Designing a minibinder against a DUF2442 domain-containing protein

The target is a DUF2442 domain-containing protein from Bacillota.

Target sequence: MLRPTAVKVEAVCAYQILVEFDNGEKKYFDVEPYIQGEWYGKLRILEYFKKVTTDGFTVVWPDGQDICPDELYDLGKLVS

Starting binder sequence: SLEKKLYKKIENFIAKKVKKKLEKYLKEGVSIKKAKKGLKGIVNLAKEKFKDFMSPKILHKAALQILHRFWHKDVFPKLEKAQQ

Computed backbone of the complex, before any changes:
């Protein structure tokens, strides 16, 4: 089953992002649990973390780190 | 349902292509960055294979979703482990 996809993103503070989905929902997502190992460890550098973008499907950082789209939607916290 | 069976066929097609590329990447020691780029072509193969059964937009999203699931659940963990 297809989940909503990320169409807009911005870093909002140390290791949180605000994601807007194609169904109109906006969610805060905590990236910190994913920042492990060498590949994702670069995200701990705040200047790099702030460079997050969307490819119209999920969120991605310049070197290609992304978040599983299912987890991005399912584990995100709706903005009240 | 017929929609679930079609999705499963797309998933099986992508799984087969991903498995073949992963075997090659593990053997050759391909970097995570290069492997991620190298898998993008599978989306286009799936779109060509199944274009007569789904709208292009829905097929594109389904193929991307399936590829990202295989990437995060299978490919990335195995490549990361192999480089330790």
């Amino acid at each position: 089953m297809l989940r909503p996809t990320a169409v807009k993103v911005e870093a909002v503070c140390a290791y949180q992002i605000l994601v807007e989905f194609d169904n109109g929902e906006k969610k805060y997502f905590d990236v910190e649990p994913y920042i492990q190992g060498e590949w994702y460890g670069k995200l701990r550098i705040l200047e790099y973390f702030k460079k997050v973008t969307t490819d119209g499907f999920t969120v991605v950082w310049p070197d290609g780190q992304d978040i599983c789209p299912d987890e991005l939607y399912d584990l995100g916290k709706l903005v009240s | 349902s017929l929609e679930k069976k079609l999705y499963k066929k797309i998933e099986n097609f992508i799984a087969k292509k991903v498995k073949k590329k992963l075997e090659k990447y593990l053997k050759e020691g391909v970097s995570i960055k290069k492997a991620k780029k190298g898998l993008k072509g599978i989306v286009n193969l799936a779109k060509e294979k199944f274009k007569d059964f789904m709208s292009p937009k829905i097929l594109h999203k389904a193929a991307l979703q399936i590829l990202h699931r295989f990437w995060h659940k299978d490919v990335f963990p195995k490549l990361e482990k192999a480089q330790q």

All structures and outcomes here are predicted by a structural model, and none has been verified by measurement.

Variant 1. What happens when the starting binder receives Ile32Ser, Lys36Asn and Arg69Ser? Ile32 rests against target Trp39, Lys36 hydrogen-bonds to the target Gly64 backbone and pairs with Asp66, and Arg69 forms a salt bridge with target Asp70. Prediction: The variant ranks far lower, and the model cannot place it reliably. Losing a hydrophobic contact and charge pairing together may be too much, though no single edit can be blamed. The starting binder remains the working design.

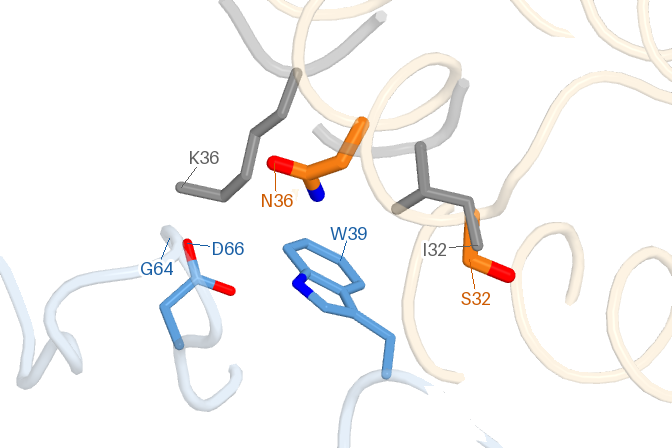
Lys36Asn and Ile32Ser are shown with target Trp39, Gly64 and Asp66, with old side chains gray, new ones orange and target residues blue. In every panel, a dashed line is a polar contact in that particular model; the description keeps to bonds found in a majority of the models.

Variant 2. How do Lys36Ile, Leu64Lys and His72Gln affect the binder? Lys36 engages target Gly64 and Asp66, and Leu64 lies against target Phe57. His72 nestles against target Asp66, Ile67 and Cys68, hydrogen-bonding to Asp66 and the Cys68 backbone. Prediction: Predicted affinity is much lower, with no dependable bound arrangement. A charge beside an aromatic ring, a hydrocarbon beside an acid and the missing histidine could each contribute. The edits are dropped.

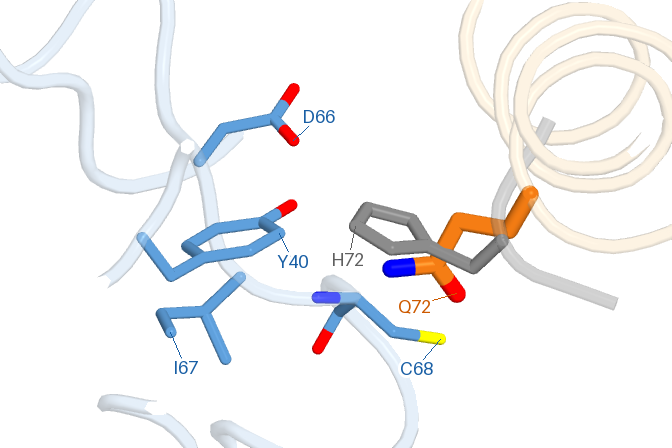
His72Gln is shown with target Tyr40, Asp66, Ile67 and Cys68.

Variant 3. What does Arg69Tyr do alone? Binder Arg69, in the third helix, pairs with target Asp70 but also lies near the like charge of target Arg3. Prediction: The ranking is about the same. Tyr69 makes no lasting target contact, while binder Lys61 and Gln65 gain hydrogen bonds to the target Arg3 backbone. These bonds and relief from repulsion may offset the lost salt bridge. The working design keeps Arg69.

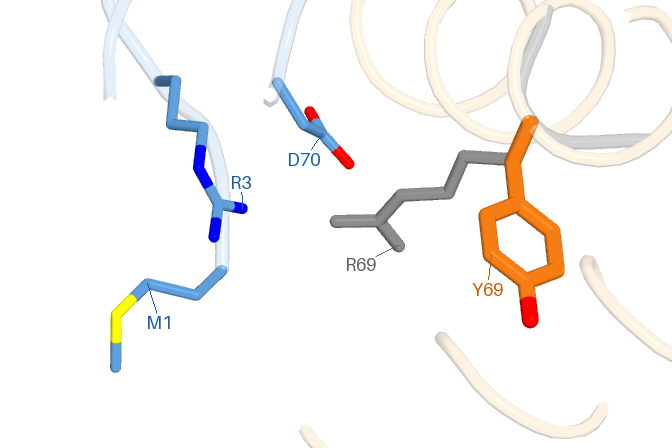
Arg69Tyr is shown with target Met1, Arg3 and Asp70.

Variant 4. What follows from Ile58Phe and Leu64Val, both in the third helix? Ile58 only grazes target Leu2, and Leu64 contacts target Phe57. Prediction: The variant is predicted to bind better. Phe58 settles against Leu2, and Val64 still meets Phe57. Binder His60 and Lys61 now reach Phe57 too, while binder His68 loses it. The larger ring may cover Leu2 more fully and the smaller valine may let the helix reseat, but their effects are not separated. Both edits enter the working design.

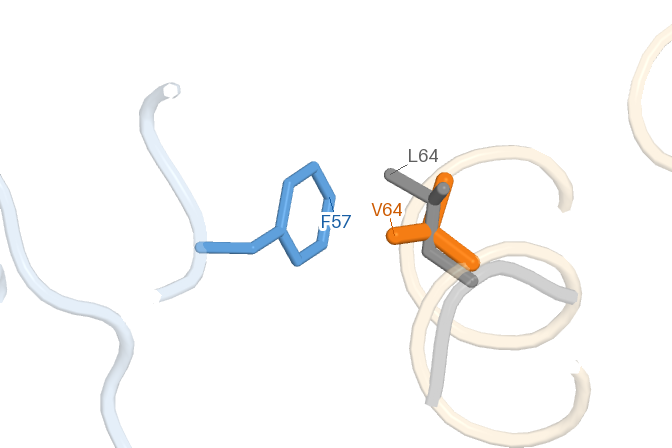
Leu64Val is shown with target Phe57.

Variant 5. How does the binder respond to His72Phe? His72 sits against the target loop of Asp66, Ile67 and Cys68, with hydrogen bonds to Asp66 and the Cys68 backbone. Prediction: It ranks far lower. Phe72 loses the loop contacts and merely brushes target Tyr40. Phenylalanine offers a ring but no nitrogens for hydrogen bonding, which this site probably needs. His72 stays.

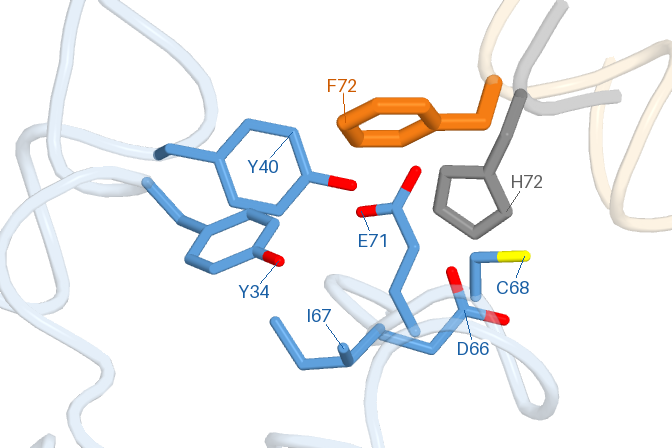
His72Phe is shown with target Tyr34, Tyr40, Asp66, Ile67, Cys68 and Glu71.

Variant 6. What is the effect of Lys36Leu, Ala62Val and His72Tyr? Lys36 meets target Gly64 and Asp66, Ala62 is just within reach of target Leu2, and His72 bonds to target Asp66 and Cys68. Prediction: The binder is predicted to bind much worse, and its position becomes uncertain. Tyrosine can hydrogen-bond, but its hydroxyl lies farther out than histidine's nitrogens and may not fit. The other edits could also contribute, and none is kept.

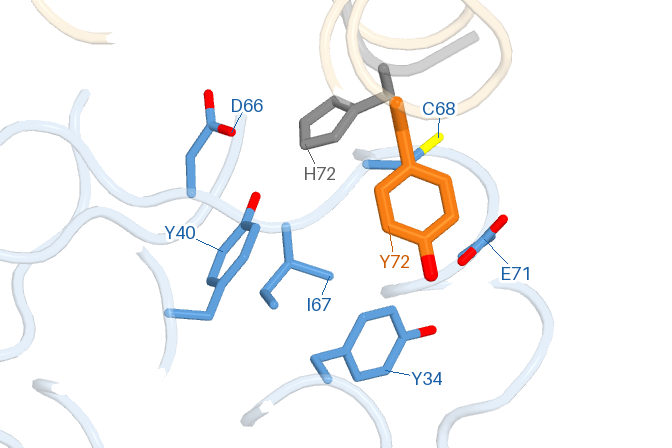
His72Tyr is shown with target Tyr34, Tyr40, Asp66, Ile67, Cys68 and Glu71.

Variant 7. Where do Lys4Met, Lys33Val and Phe76Val leave the design? Lys4, in the first helix, touches target Met1. Lys33 lies along target Trp39 and pairs with Asp63, while Phe76 contacts target Trp39 and Tyr40. Prediction: Predicted affinity is far lower, and no trustworthy complex emerges. The short valines plausibly leave the target's aromatic patch uncovered, and Val33 cannot form a salt bridge. The individual costs are unknown, and the working design is unchanged.

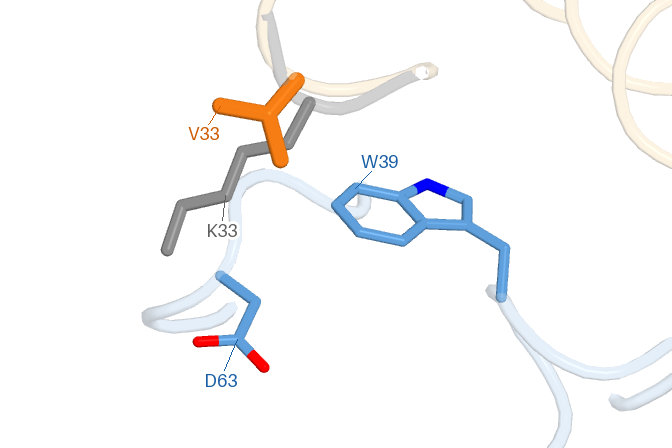
Lys33Val is shown with target Trp39 and Asp63.

Variant 8. What comes of Lys36Ala with Phe58Gln? Lys36 reaches from the second helix to target Gly64 and Asp66, and Phe58 covers target Leu2. Prediction: This pair ranks far lower. Neither new residue holds a contact with the target. Alanine is probably too short to reach the loop, and polar glutamine is a poor partner for leucine, so either loss could matter. Both edits are set aside.

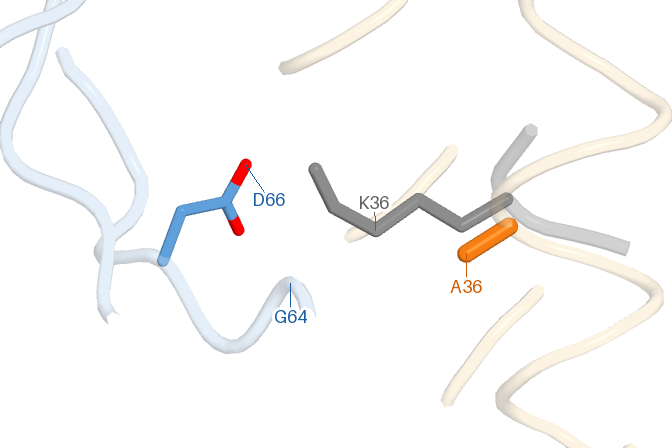
Lys36Ala is shown with target Gly64 and Asp66.

Variant 9. How do Phe76Asp and Glu80Leu fare? Phe76 leans on target Trp39 and Tyr40, while Glu80 skims target Gln36 and Gly37. Prediction: The variant is predicted to bind far worse, with no convincing placement on the target. A small, charged aspartate seems ill suited to an aromatic patch, although Leu80 may share the cost. Neither edit is carried forward.

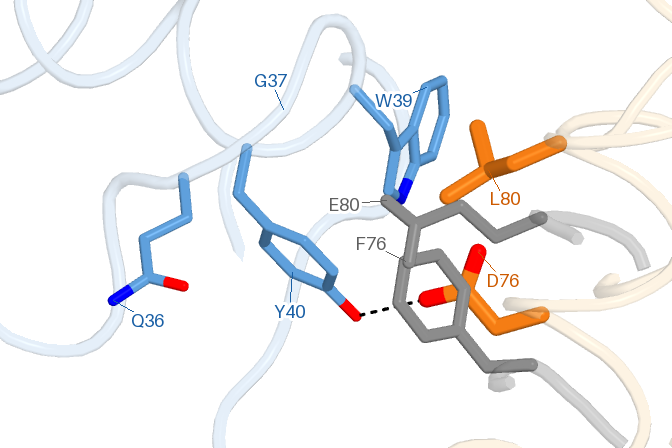
Phe76Asp and Glu80Leu are shown with target Gln36, Gly37, Trp39 and Tyr40.

Variant 10. What do Lys4Glu, Ala62Met and Lys73Tyr do together? Lys4 touches target Met1, Ala62 only grazes target Leu2, and Lys73 has no persistent partner on the target. Prediction: Predicted affinity is much higher. Glu4 loses the Met1 contact, but Met62 fits against Leu2, and Tyr73 lies against target Cys68 and Glu71, hydrogen-bonding to the latter. The longer methionine and the tyrosine ring probably extend the interface, though no edit can take sole credit. All three join the working design.

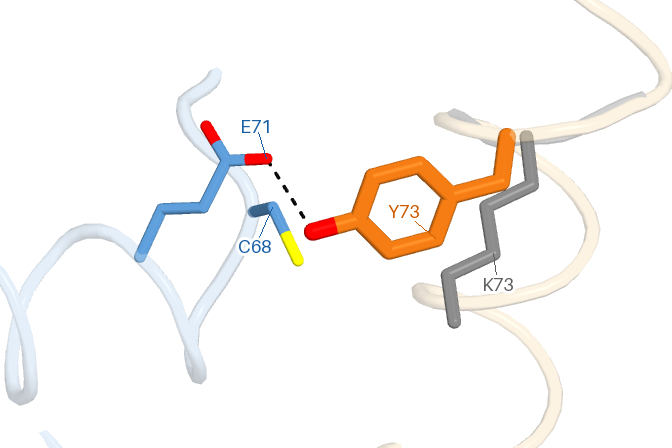
Lys73Tyr is shown with target Cys68 and Glu71.

Variant 11. What changes with Met62Ile? Binder Met62 lies against Leu2, near the start of the target chain. Prediction: Predicted affinity is essentially unchanged. Ile62 also contacts Leu2, suggesting that either a flexible or a branched hydrophobic side chain can serve here. The working design retains Met62.

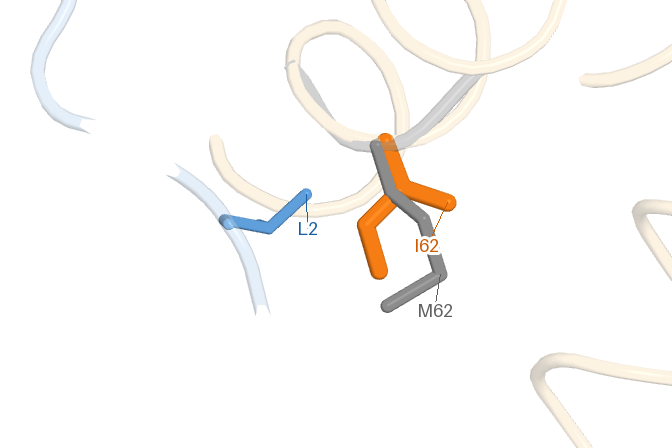
Met62Ile is shown with target Leu2.

Variant 12. What does His72Phe do now that binder Tyr73 sits next door? His72 still contacts target Asp66, Ile67 and Cys68, hydrogen-bonding to Asp66 and Cys68. Prediction: It again ranks far lower. Phe72 meets target Tyr34 and Glu71 instead, and Tyr73 loses Cys68. Binder Gln65 trades target Leu2 for Pro69, while binder Lys61 and His68 gain hydrogen bonds to target Arg3 and Asp66, respectively. These gains apparently cannot replace the histidine's hold on the loop, so His72 remains.

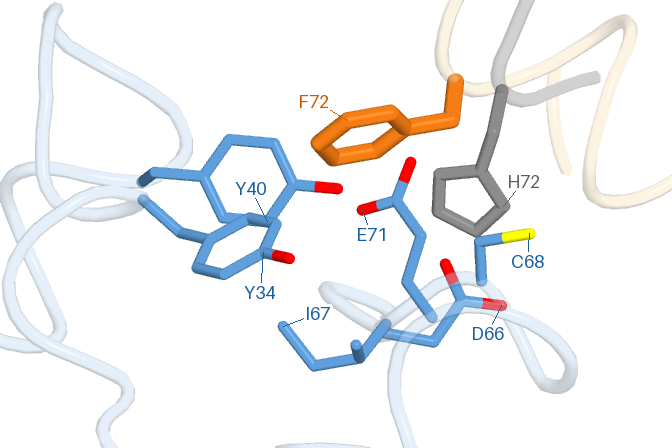
His72Phe is shown with target Tyr34, Tyr40, Asp66, Ile67, Cys68 and Glu71.

Variant 13. What is the result of Lys36Gln? In the working design, Lys36 rests against target Gly64 and forms a salt bridge with target Asp66. Prediction: The variant ranks about level. Gln36 gives up the salt bridge but stays against Gly64 and hydrogen-bonds to its backbone. A long polar side chain seems sufficient here, even without a charge. Lys36 is retained.

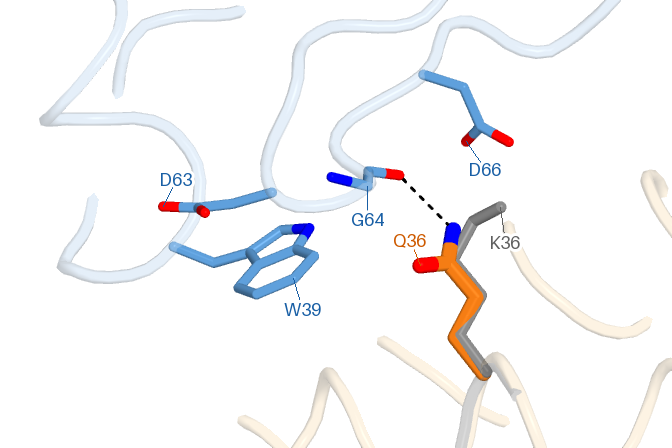
Lys36Gln is shown with target Trp39, Asp63, Gly64 and Asp66.

Variant 14. How does the binder take Ile32Val with Phe76Leu? Ile32 contacts target Trp39 from the second helix, and Phe76 contacts target Trp39 and Tyr40 from the third. Prediction: It is predicted to bind worse. Both new residues keep those partners, though binder Arg69 fits less closely against target Asp70. Smaller side chains may cover the aromatic patch less well, but this pair alone cannot show which matters. The edits are not adopted.

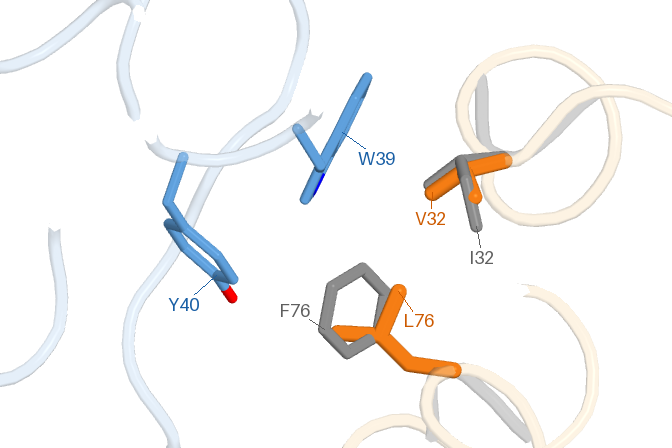
Phe76Leu and Ile32Val are shown with target Trp39 and Tyr40.

Variant 15. What happens with Ile32Phe, Lys61His and Val64Phe? Ile32 touches target Trp39, and Val64 touches target Phe57. Lys61 runs along target Leu2, Thr5 and Phe57 and pairs with Asp22. Prediction: Predicted affinity is lower. The new rings keep the packing partners, and His61 bonds to the target Arg3 backbone, but the Asp22 salt bridge is gone. Binder Lys33 also loses target Trp39 and its salt bridge to Asp63. Crowding and lost charge pairing may outweigh new hydrogen bonds from binder Gln65 and His68 to target Met1 and Asp66. The working design stands.

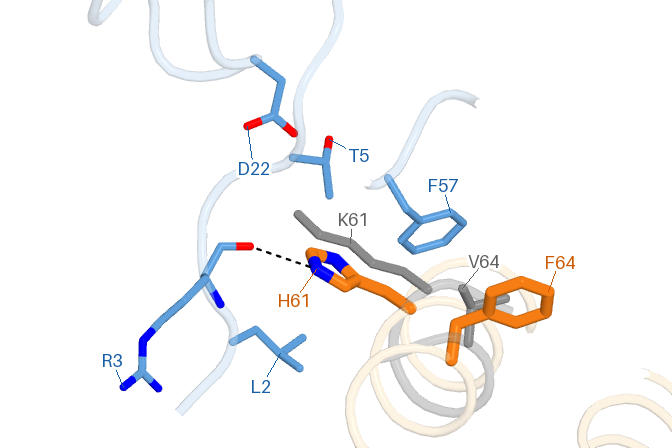
Lys61His and Val64Phe are shown with target Leu2, Arg3, Thr5, Asp22 and Phe57.

Variant 16. What does Phe76Met do by itself? The ring of binder Phe76 spans target Trp39 and Tyr40. Prediction: The variant ranks lower. Met76 keeps Tyr40 but loses Trp39. Since the leucine variant also fell behind while touching both, a broad, flat ring probably suits this patch better than an aliphatic chain. Phe76 is kept.

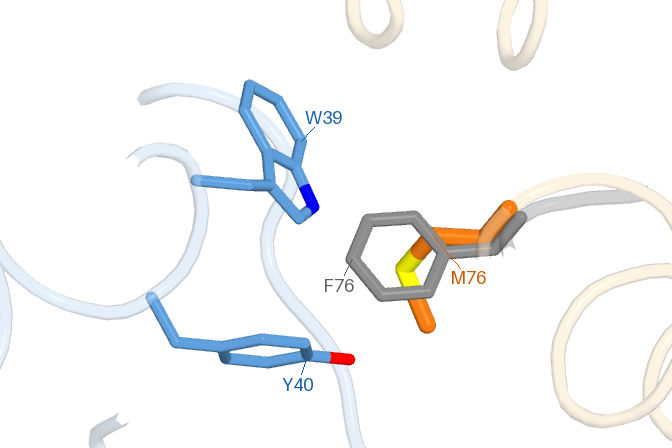
Phe76Met is shown with target Trp39 and Tyr40.

Variant 17. And what of Ile32Val alone? Binder Ile32 sits against the ring of target Trp39. Prediction: It is predicted to bind about as well as the working design. Val32 preserves the contact despite being one carbon smaller, which points to Phe76Leu as the likely cause of the decline in variant 14. Ile32 stays in place.

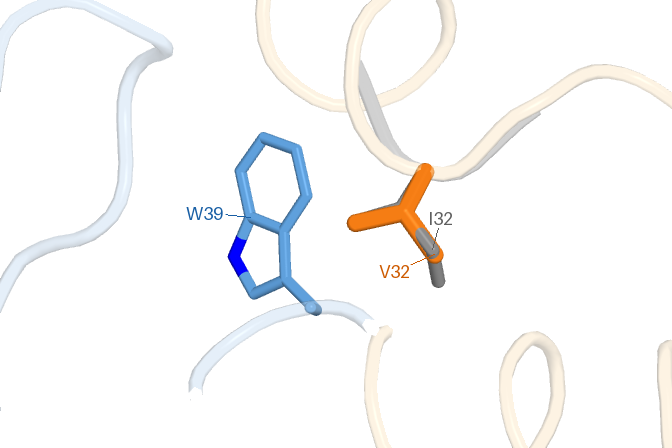
Ile32Val is shown with target Trp39.

Variant 18. How does Gln65Phe change the picture? Binder Gln65, in the third helix, touches target Leu2 and hydrogen-bonds to the target Arg3 backbone. Prediction: Predicted affinity is higher. Phe65 lies against target Leu2, Arg3, Thr5 and Pro69. Binder Lys61 takes up a bond to the Arg3 backbone while losing its salt bridge to target Asp22, and binder Arg69 sits less snugly against target Asp70. The ring likely fills this site more fully than glutamine while its neighbor satisfies the backbone. The edit enters the working design.

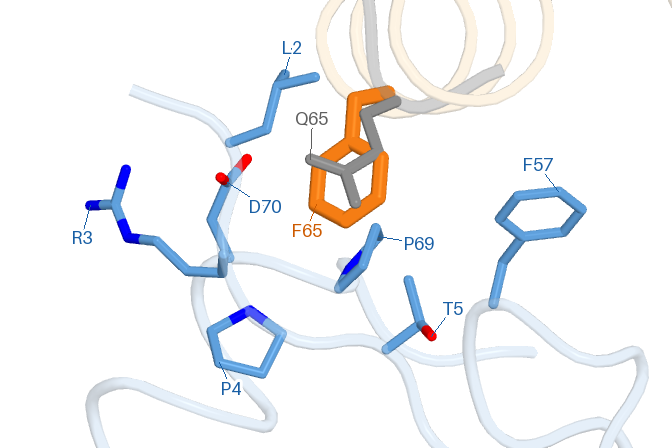
Gln65Phe is shown with target Leu2, Arg3, Pro4, Thr5, Phe57, Pro69 and Asp70.

The best design overall carries Lys4Glu, Ile58Phe, Ala62Met, Leu64Val, Gln65Phe and Lys73Tyr. It is predicted to bind far better than the starting binder, and its interface is modelled with confidence.

Final binder sequence: SLEEKLYKKIENFIAKKVKKKLEKYLKEGVSIKKAKKGLKGIVNLAKEKFKDFMSPKFLHKMAVFILHRFWHYDVFPKLEKAQQ

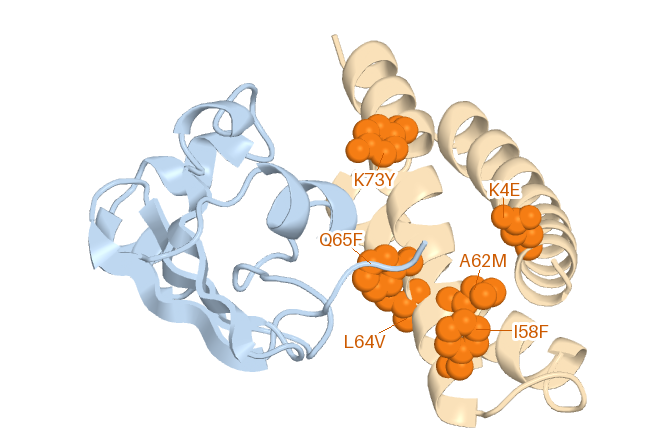
The final complex is shown with the target pale blue, the binder pale orange and side chains that differ from the start as orange spheres.

For this target, the predictions favor histidine at binder position 72, hydrogen-bonded to target Asp66 and the Cys68 backbone, with Tyr73 beside it reaching Cys68 and Glu71. They favor phenylalanine at binder position 76 over target Trp39 and Tyr40, supported by isoleucine or valine at binder position 32. Around target Leu2 they favor hydrophobic bulk from the binder: Phe65, together with Phe58 and methionine or isoleucine at 62. Binder Val64 and Lys61 suit target Phe57, although the support for positions 58, 61, 64 and 73 comes only from combined edits.

Charge pairing appears more negotiable. Binder position 36 accepts lysine or glutamine, and binder Arg69 can become tyrosine with little predicted change, while binder Lys33 keeps its salt bridge to target Asp63 in the final design. The predictions argue most clearly against replacing binder His72 or giving up the ring at 76. More tentatively, they discourage short or purely hydrophobic side chains at binder positions 33 and 36, and polar or charged ones at 32, 58 and 64.